# Substitutions at the interface of a minibinder with flavodoxin

The target is flavodoxin, with the sequence: MSIAVIYGSSMGNTEGAANIIAQKLGISDVLNIADINAEKINSYDKLICGTSTWGSGDFQDDWDGFDFSALNLSGKTVAVFGMGDSESYSDTYCSAMGKLAQALKAAGANLVGAVSTGGYTFESSEAVEGDKFVGLALDNDNHEDLTESRIDAWLEQIKPHFS

The starting minibinder has the sequence: MEIEISQEINKNRNPPPIEIIVTVKSKDEEELKKVKKAFKKLFKKLKEKGIDGMFARQEGMQIYQFRIYNKKDVKLVKEEILKVIKEV

Predicted structure:
């Protein structure tokens, strides 16, 4: 069973989270989306994918340039995580994670790892369905002290899908 | 404290925005916290005008990136950046 952690990160915050997630799950393949293609991604059985979010909610640049139409994730388990600014960009908090989840689901992914919005303060997000984020929402800009505990709790939740 | 401001056009996006990048280097963590607080307030203020922003931290360095789609806003963004720098 092969698992990869894949991230799109312009300035390192999302890469840092990707490395922590991989280390805690014992995943050796941590990949920058800028360096790989769909064939590489399609070779994995399960994925954990992360992205940063612009203030507008736009995709991180490297994810934006990626050809999702070449992905085939049918029958594959995928979890997503995102980095955002819940104070300065409260109305688009982690919205790129929502866009990423939609693109991966369109490629056939079985998305897991939804996280309650309880304990978060923000106005709106494209990553929210009902009372849950579609994945793990993080905020190193305002709540970096919570990042490790949020990752830990999330990993306990998703471990049965990735072990 | 060392501050560098650069401007470029990001031809890899459509429409191509103008990027203003502020790099702040300091060994003083309290100085960096003050700078971060001031620039985060500026991000919030400028979002109302359609100006996008992103922050990153590296060892001893903070990066504040402003993405501008309307070139008339470049002067405003630069003026606001200079006000932040003057405050800290």
């Amino acid at each position: 069973m092969s698992i990869a952690v894949i991230y799109g990160s312009s300035m390192g915050n999302t890469e840092g989270a990707a490395n922590i997630i991989a280390q805690k799950l014992g995943i050796s393949d941590v990949l920058n989306i800028a360096d790989i293609n769909a064939e590489k991604i399609n070779s994995y059985d399960k994925l954990i994918c992360g992205t940063s979010t612009w203030g507008s909610g736009d995709f991180q640049d490297d994810w934006d340039g990626f050809d999702f139409s070449a992905l085939n994730l049918s029958g594959k388990t995928v979890a997503v995580f995102g980095m955002g600014d819940s104070e300065s960009y409260s109305d688009t908090y982690c919205s790129a994670m929502g866009k990423l989840a939609q693109a991966l689901k369109a490629a056939g992914a079985n998305l897991v790892g939804a996280v309650s919005t309880g304990g978060y303060t923000f106005e709106s997000s494209e990553a929210v369905e009902g009372d849950k984020f579609v994945g793990l929402a993080l905020d190193n800009d305002n709540h970096e002290d919570l990042t490790e505990s949020r990752i830990d709790a999330w990993l306990e939740q998703i471990k049965p899908h990735f072990s | 404290m060392e501050i560098e401001i650069s401007q470029e056009i990001n031809k890899n996006r459509n429409p191509p925005p103008i990027e203003i990048i502020v790099t702040v280097k300091s060994k003083d963590e309290e100085e960096l916290k003050k700078v971060k607080k001031a620039f985060k307030k500026l991000f919030k203020k400028l979002k109302e005008k359609g100006i996008d922003g992103m922050f990153a931290r590296q060892e001893g360095m903070q990066i504040y990136q402003f993405r501008i789609y309307n070139k008339k806003d470049v002067k405003l963004v630069k003026e606001e950046i200079l006000k932040v720098i003057k405050e800290v």

All binding outcomes here are computed from predicted structures, and nothing is measured.

## The binder's loop and third strand

The first candidate substitutes R to L at position 13 of the binder, and predicted affinity decreases. Neither version of this loop yields a reliable placement on the target, so contacts cannot explain the difference. The starting design remains the incumbent, the best design so far.

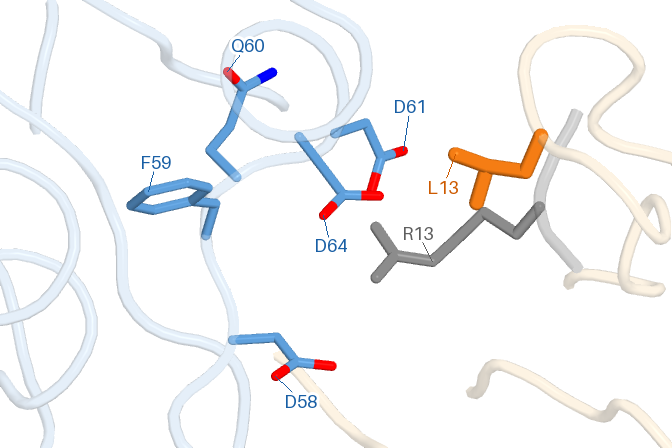
R to L at position 13 near target D58, D61 and D64, with the old side chain in gray, the new one in orange and target residues in blue. Each close-up shows one of several predicted models, with close polar atoms joined by dashes; a bond that most other predictions lack is treated as absent in the text.

Substituting M to Q at position 54, in the third strand, leaves predicted affinity about the same. The glutamine rests against target M11 and W54, but the incumbent offers no dependable pose for comparison. Methionine stays.

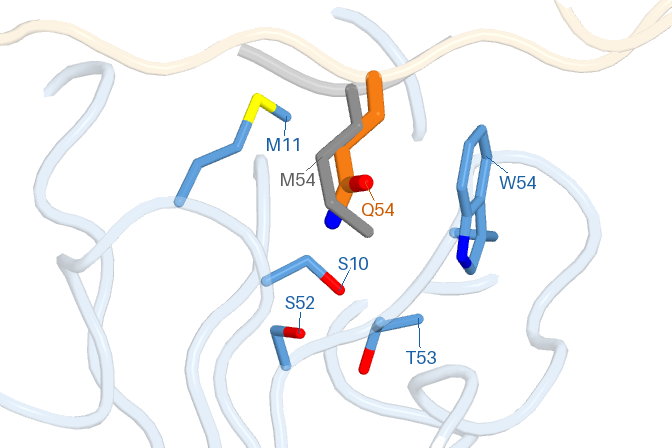
M to Q at position 54, with target M11 and W54.

The next candidate pairs N to K at position 12 with R to Q at position 57, and it comes out far ahead in the prediction. The binder now has a defined pose. Its loop residue K12 forms a salt bridge with target D62, while Q57 in the third strand hydrogen bonds to target E144 and the backbone of N140. Lysine complements an acidic surface and glutamine can donate hydrogen bonds, so either may contribute. Both pass into the new incumbent.

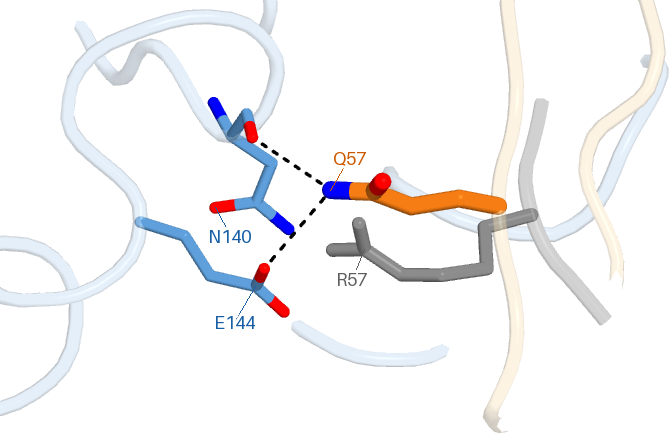
R to Q at position 57, with target N140 and E144.

## The first helix and the surrounding interface

Combining K to N at position 40 with M to I at position 54 is predicted to weaken binding greatly. In the incumbent, K40 on the first helix forms salt bridges with target D85 and D141, and M54 lies against target M11 and W54. The candidate cannot be placed reliably. Lost charge or a poorly fitting branched side chain could be responsible, and neither substitution is kept.

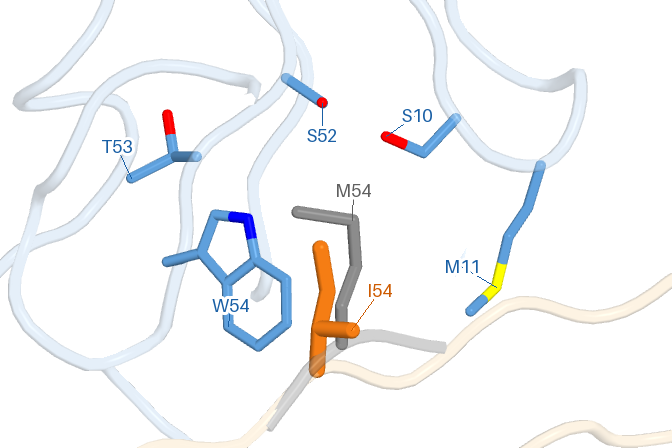
M to I at position 54, with target S10, M11 and W54.

With K to G at position 36 and F to H at position 55, predicted affinity is lower. Binder K36 touches target D141 and hydrogen bonds to its backbone, whereas glycine makes no lasting contact. H55 preserves the phenylalanine's packing against D141 and adds a hydrogen bond to it. Meanwhile, binder K40 leaves target D85 and D141 for E87 and N142. Glycine may also loosen the helix, but the effects cannot be separated, and the pair is dropped.

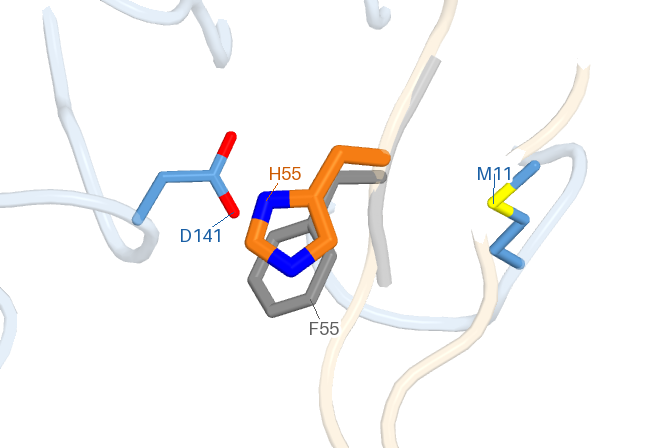
F to H at position 55, with target M11 and D141.

A candidate carrying K to E at position 40 and R to L at position 67 falls far behind in the prediction. It has no trustworthy pose. Glutamate puts negative charge where lysine pairs with target D85 and D141. Leucine, in the fourth strand, replaces an arginine that lies against target W54 and forms a salt bridge with D61. Both substitutions plausibly suit this acidic surface poorly, and the incumbent stands.

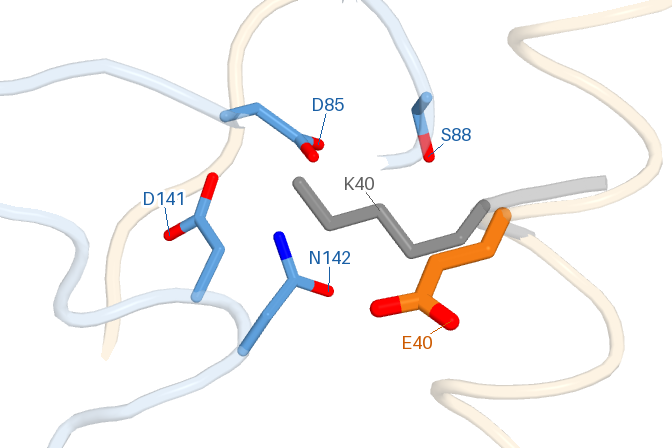
K to E at position 40, laid onto the earlier design's pose, with target D85 and D141.

Substituting N to P at position 10 together with D to E at position 52 sharply decreases predicted affinity. The incumbent's N10 hydrogen bonds to target D61. Its D52 fits against target W54, G55 and S56, hydrogen bonding to the G55 and S56 backbone and to the serine side chain. The candidate loses its defined pose and is discarded. Proline may distort the binder's loop, or the longer glutamate may overshoot these partners.

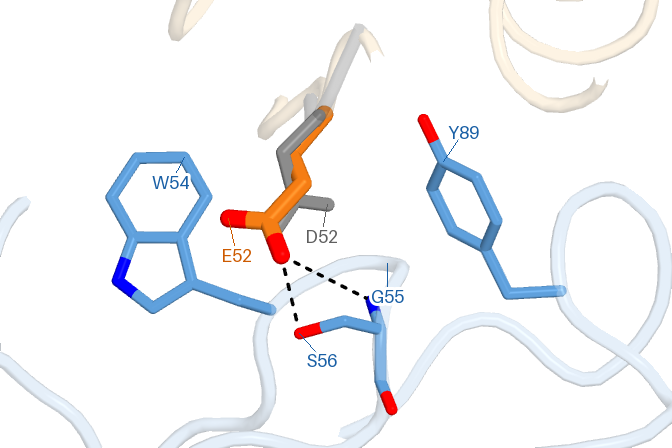
D to E at position 52, with target W54, G55 and S56.

## The strand face and the loop near target D61

On its own, F to L at position 55 leaves predicted affinity essentially unchanged. Leucine packs against target D141 as phenylalanine does. Binder K40 trades its salt bridge with D141 for a hydrogen bond to target N142, while binder Q57 gains a hydrogen bond to D141. These shifts may offset one another, and F55 is retained.

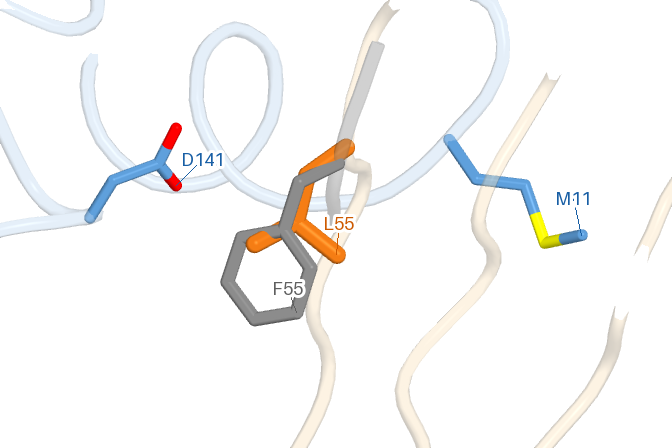
F to L at position 55, with target M11 and D141.

The substitution R to H at position 13 is predicted to weaken binding. Arginine forms salt bridges with target D58, D61 and D64 and hydrogen bonds to the backbone of F59, whereas histidine only grazes D61 and D64. A shorter, mostly uncharged side chain probably cannot serve this acidic cluster, and arginine stays.

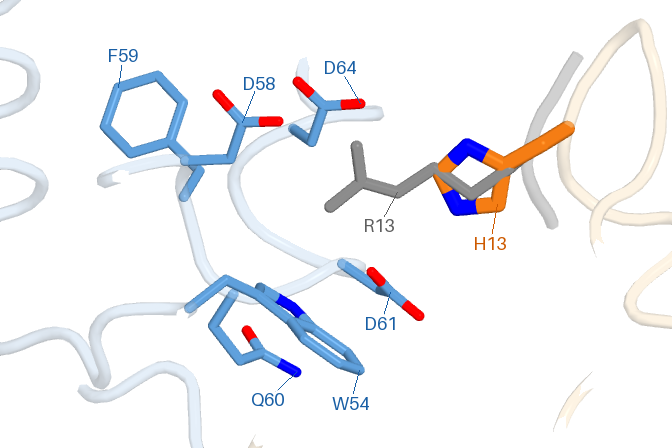
R to H at position 13, with target D58, F59, D61 and D64.

With Q to A at position 65, predicted affinity increases. This fourth-strand position contacts target M11 and W54 both before and after. Binder M54 now also reaches target S10, and binder K12 settles against target D61, although binder D52 comes near the like charge of target D58. The small nonpolar side chain may let the surfaces seat more closely. This candidate becomes the incumbent.

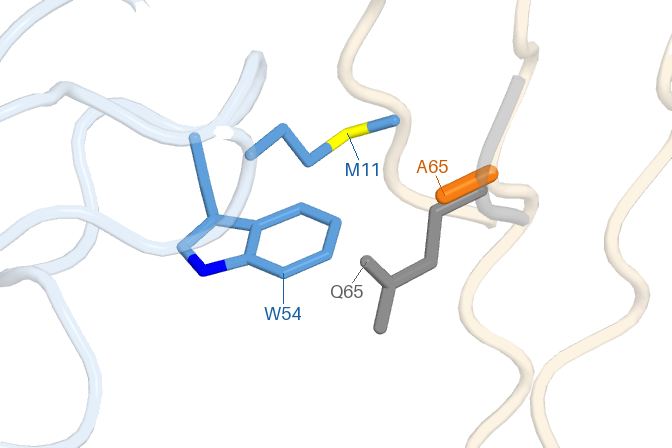
Q to A at position 65, with target M11 and W54.

Tried on this incumbent, R to L at position 13 comes out far behind in the prediction. The salt bridges to target D58, D61 and D64 disappear along with the hydrogen bond to F59, leaving only faint contact with D61 and D64. As with histidine, the likely cause is the loss of a long, positively charged side chain. The candidate is set aside.

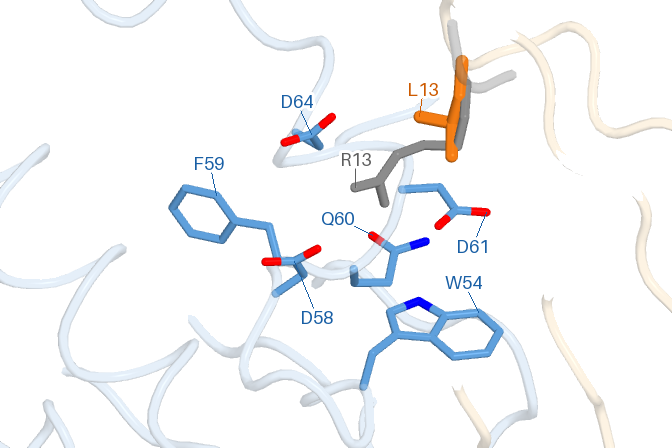
R to L at position 13, with target D58, F59, D61 and D64.

Pairing E to Y at position 19 with M to Q at position 54 gives about the same predicted affinity. In the second strand, E19 sits near the like charge of target D61, whereas tyrosine hydrogen bonds to D61 and leans on target W54. However, Q54 lacks methionine's contact with target S10, and binder N10 and K12 lose their links to target D61 and D62. Gains and losses may cancel, and neither substitution is adopted.

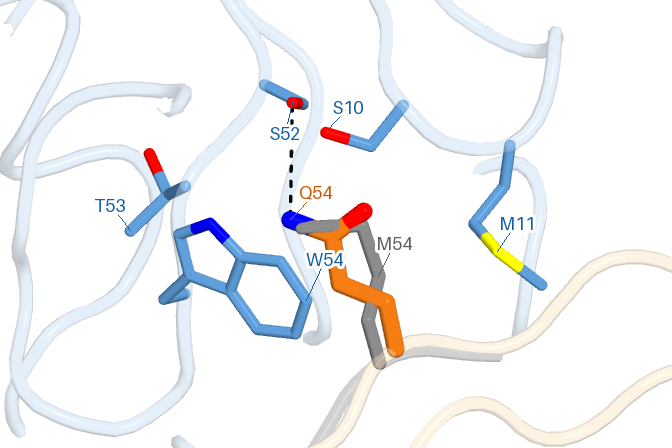
M to Q at position 54, with target S10, M11 and W54.

When M to Q at position 54 accompanies F to L at position 55, predicted affinity is lower. Binder position 54 again loses target S10. Position 55 still touches target D141, but loses the hydrogen bond that its backbone makes to target N13 in this incumbent. Binder K40 also gives up its salt bridge with D141. Either substitution could contribute, and the incumbent holds.

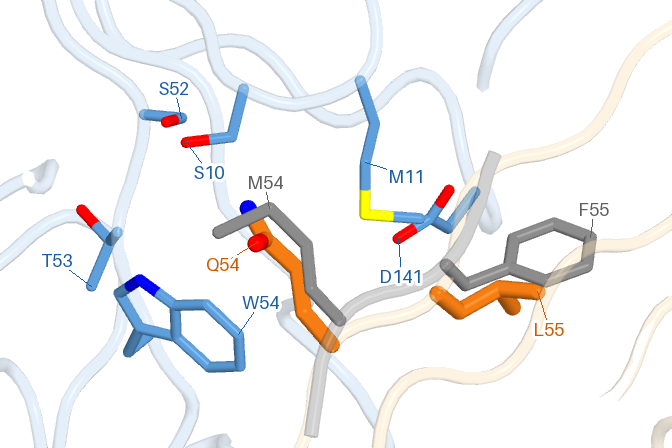
M to Q at position 54 and F to L at position 55, with target M11, W54 and D141.

Combining R to L at position 13 with M to Q at position 54 greatly decreases predicted affinity. Leucine touches target D61 but supplies none of arginine's salt bridges, while glutamine exchanges contact with target S10 for a hydrogen bond to S52. Since the leucine alone causes a large decline, it is probably enough to explain the rejection of this pair.

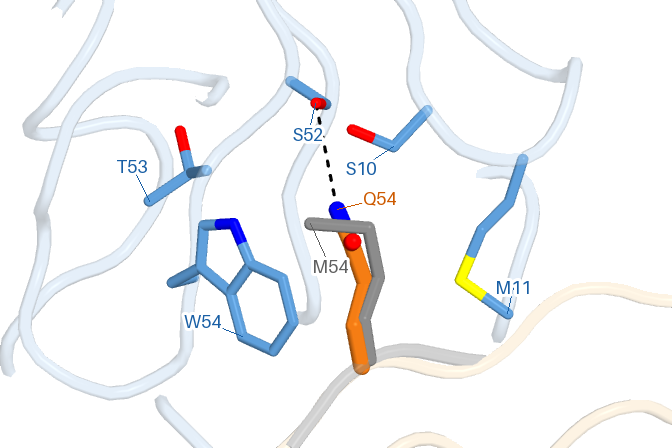
M to Q at position 54, with target S10, M11, S52 and W54.

## The third and fourth strands and their surroundings

A candidate with E to P at position 59 comes out level in the prediction. Neither residue makes a persistent contact with the target, which may be why this binder loop tolerates the substitution. The incumbent keeps glutamate.

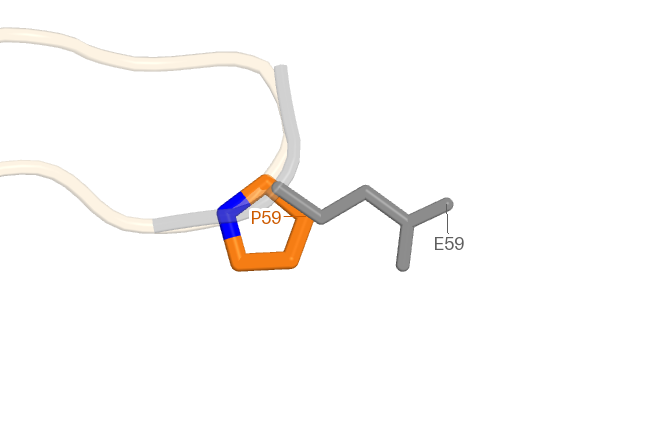
E to P at position 59, with no target residue close enough to be drawn.

Made alone on this incumbent, M to Q at position 54 is predicted to weaken binding. Glutamine still meets target M11 and W54 and adds a hydrogen bond to the backbone of T53. However, it loses target S10, and binder A65 loses target W54. Methionine is retained. Its nonpolar packing seems preferable here, although the level results for glutamine in the starting design and alongside Y19 suggest that this depends on context.

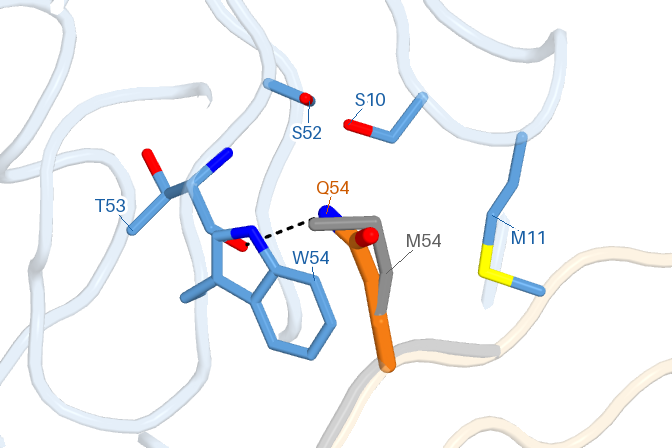
M to Q at position 54, with target S10, M11, T53 and W54.

Repeating F to L at position 55, now with A65 present, makes predicted affinity much lower. Packing against target D141 persists, but the backbone hydrogen bond to target N13 is lost. Binder K40 shifts from target D141 toward S88 and N142, and binder K47 loses a hydrogen bond to target T92. Phenylalanine, which stays, may support an arrangement particular to this incumbent, since leucine is tolerated in the earlier one. The contacts do not explain why leucine costs less when paired with Q54.

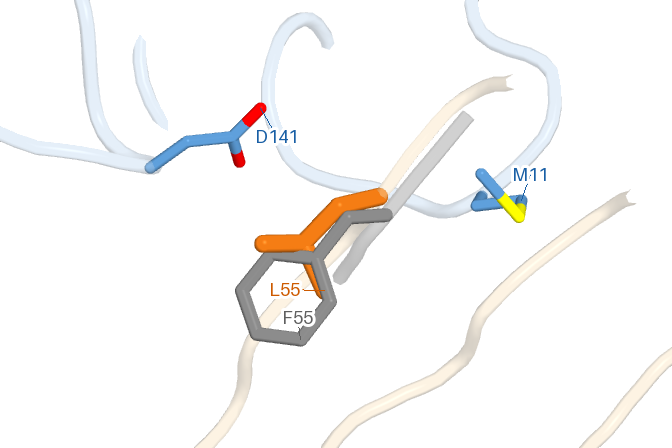
F to L at position 55, with target M11 and D141.

With I to T at position 63 and L to E at position 82, predicted affinity is higher. Threonine in the fourth strand touches target M11, as isoleucine does, and position 82 in the second helix has no stable target contact in either form. Binder K47 loses packing against target G55 and its hydrogen bond to T92. These contacts do not account for the gain, and neither substitution can be credited alone. Both are carried forward.

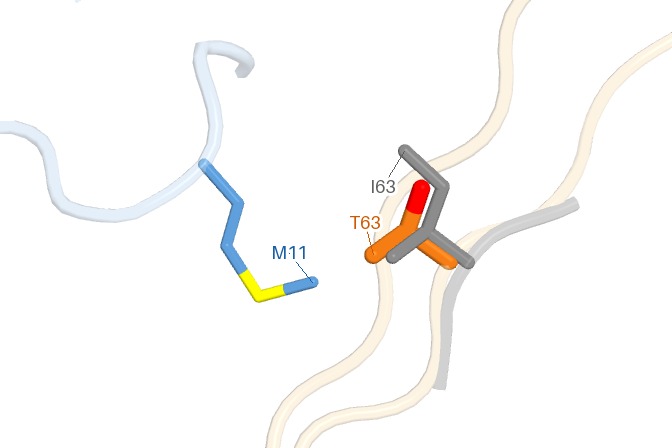
I to T at position 63, with target M11.

## The interface as a whole

This last candidate is the best overall and comes out far ahead of the starting design in the prediction, with a confidently modelled interface. It carries N to K at position 12, R to Q at position 57, I to T at position 63, Q to A at position 65 and L to E at position 82.

Its sequence is: MEIEISQEINKKRNPPPIEIIVTVKSKDEEELKKVKKAFKKLFKKLKEKGIDGMFAQQEGMQTYAFRIYNKKDVKLVKEEIEKVIKEV

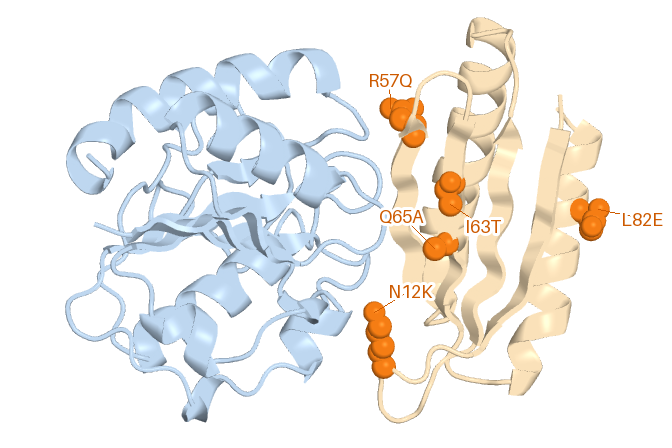
The whole final complex, with the target in pale blue, the binder in pale orange and side chains that differ from the start as orange spheres.

The predictions favor long, positively charged side chains facing flavodoxin's acidic patches. The clearest case is binder R13, which engages target D58, D61 and D64. Binder K12 and R67 pair with target D62 and D61, respectively, and binder K40 with target D85 and D141, though these positions are tested only in combinations. Binder K47 adds an untested salt bridge with target D91.

Around target M11 and W54, the predictions favor compact packing, with flexible, nonpolar M54 and small A65 on the binder, and they accommodate T63. Against target D141 they prefer phenylalanine at binder position 55, particularly once A65 is present. Polar side chains complete the modelled interface, with binder D52 hydrogen bonding to the backbone of target G55 and S56, and binder Q57 to that of target N140.

The substitutions to avoid, according to the predictions, are leucine or histidine at binder position 13 and, in the A65 background, glutamine alone at 54 or leucine at 55. Paired substitutions also give grounds for caution about removing positive charge at 36, 40 or 67, lengthening D52, or introducing proline at 10, isoleucine at 54 or histidine at 55.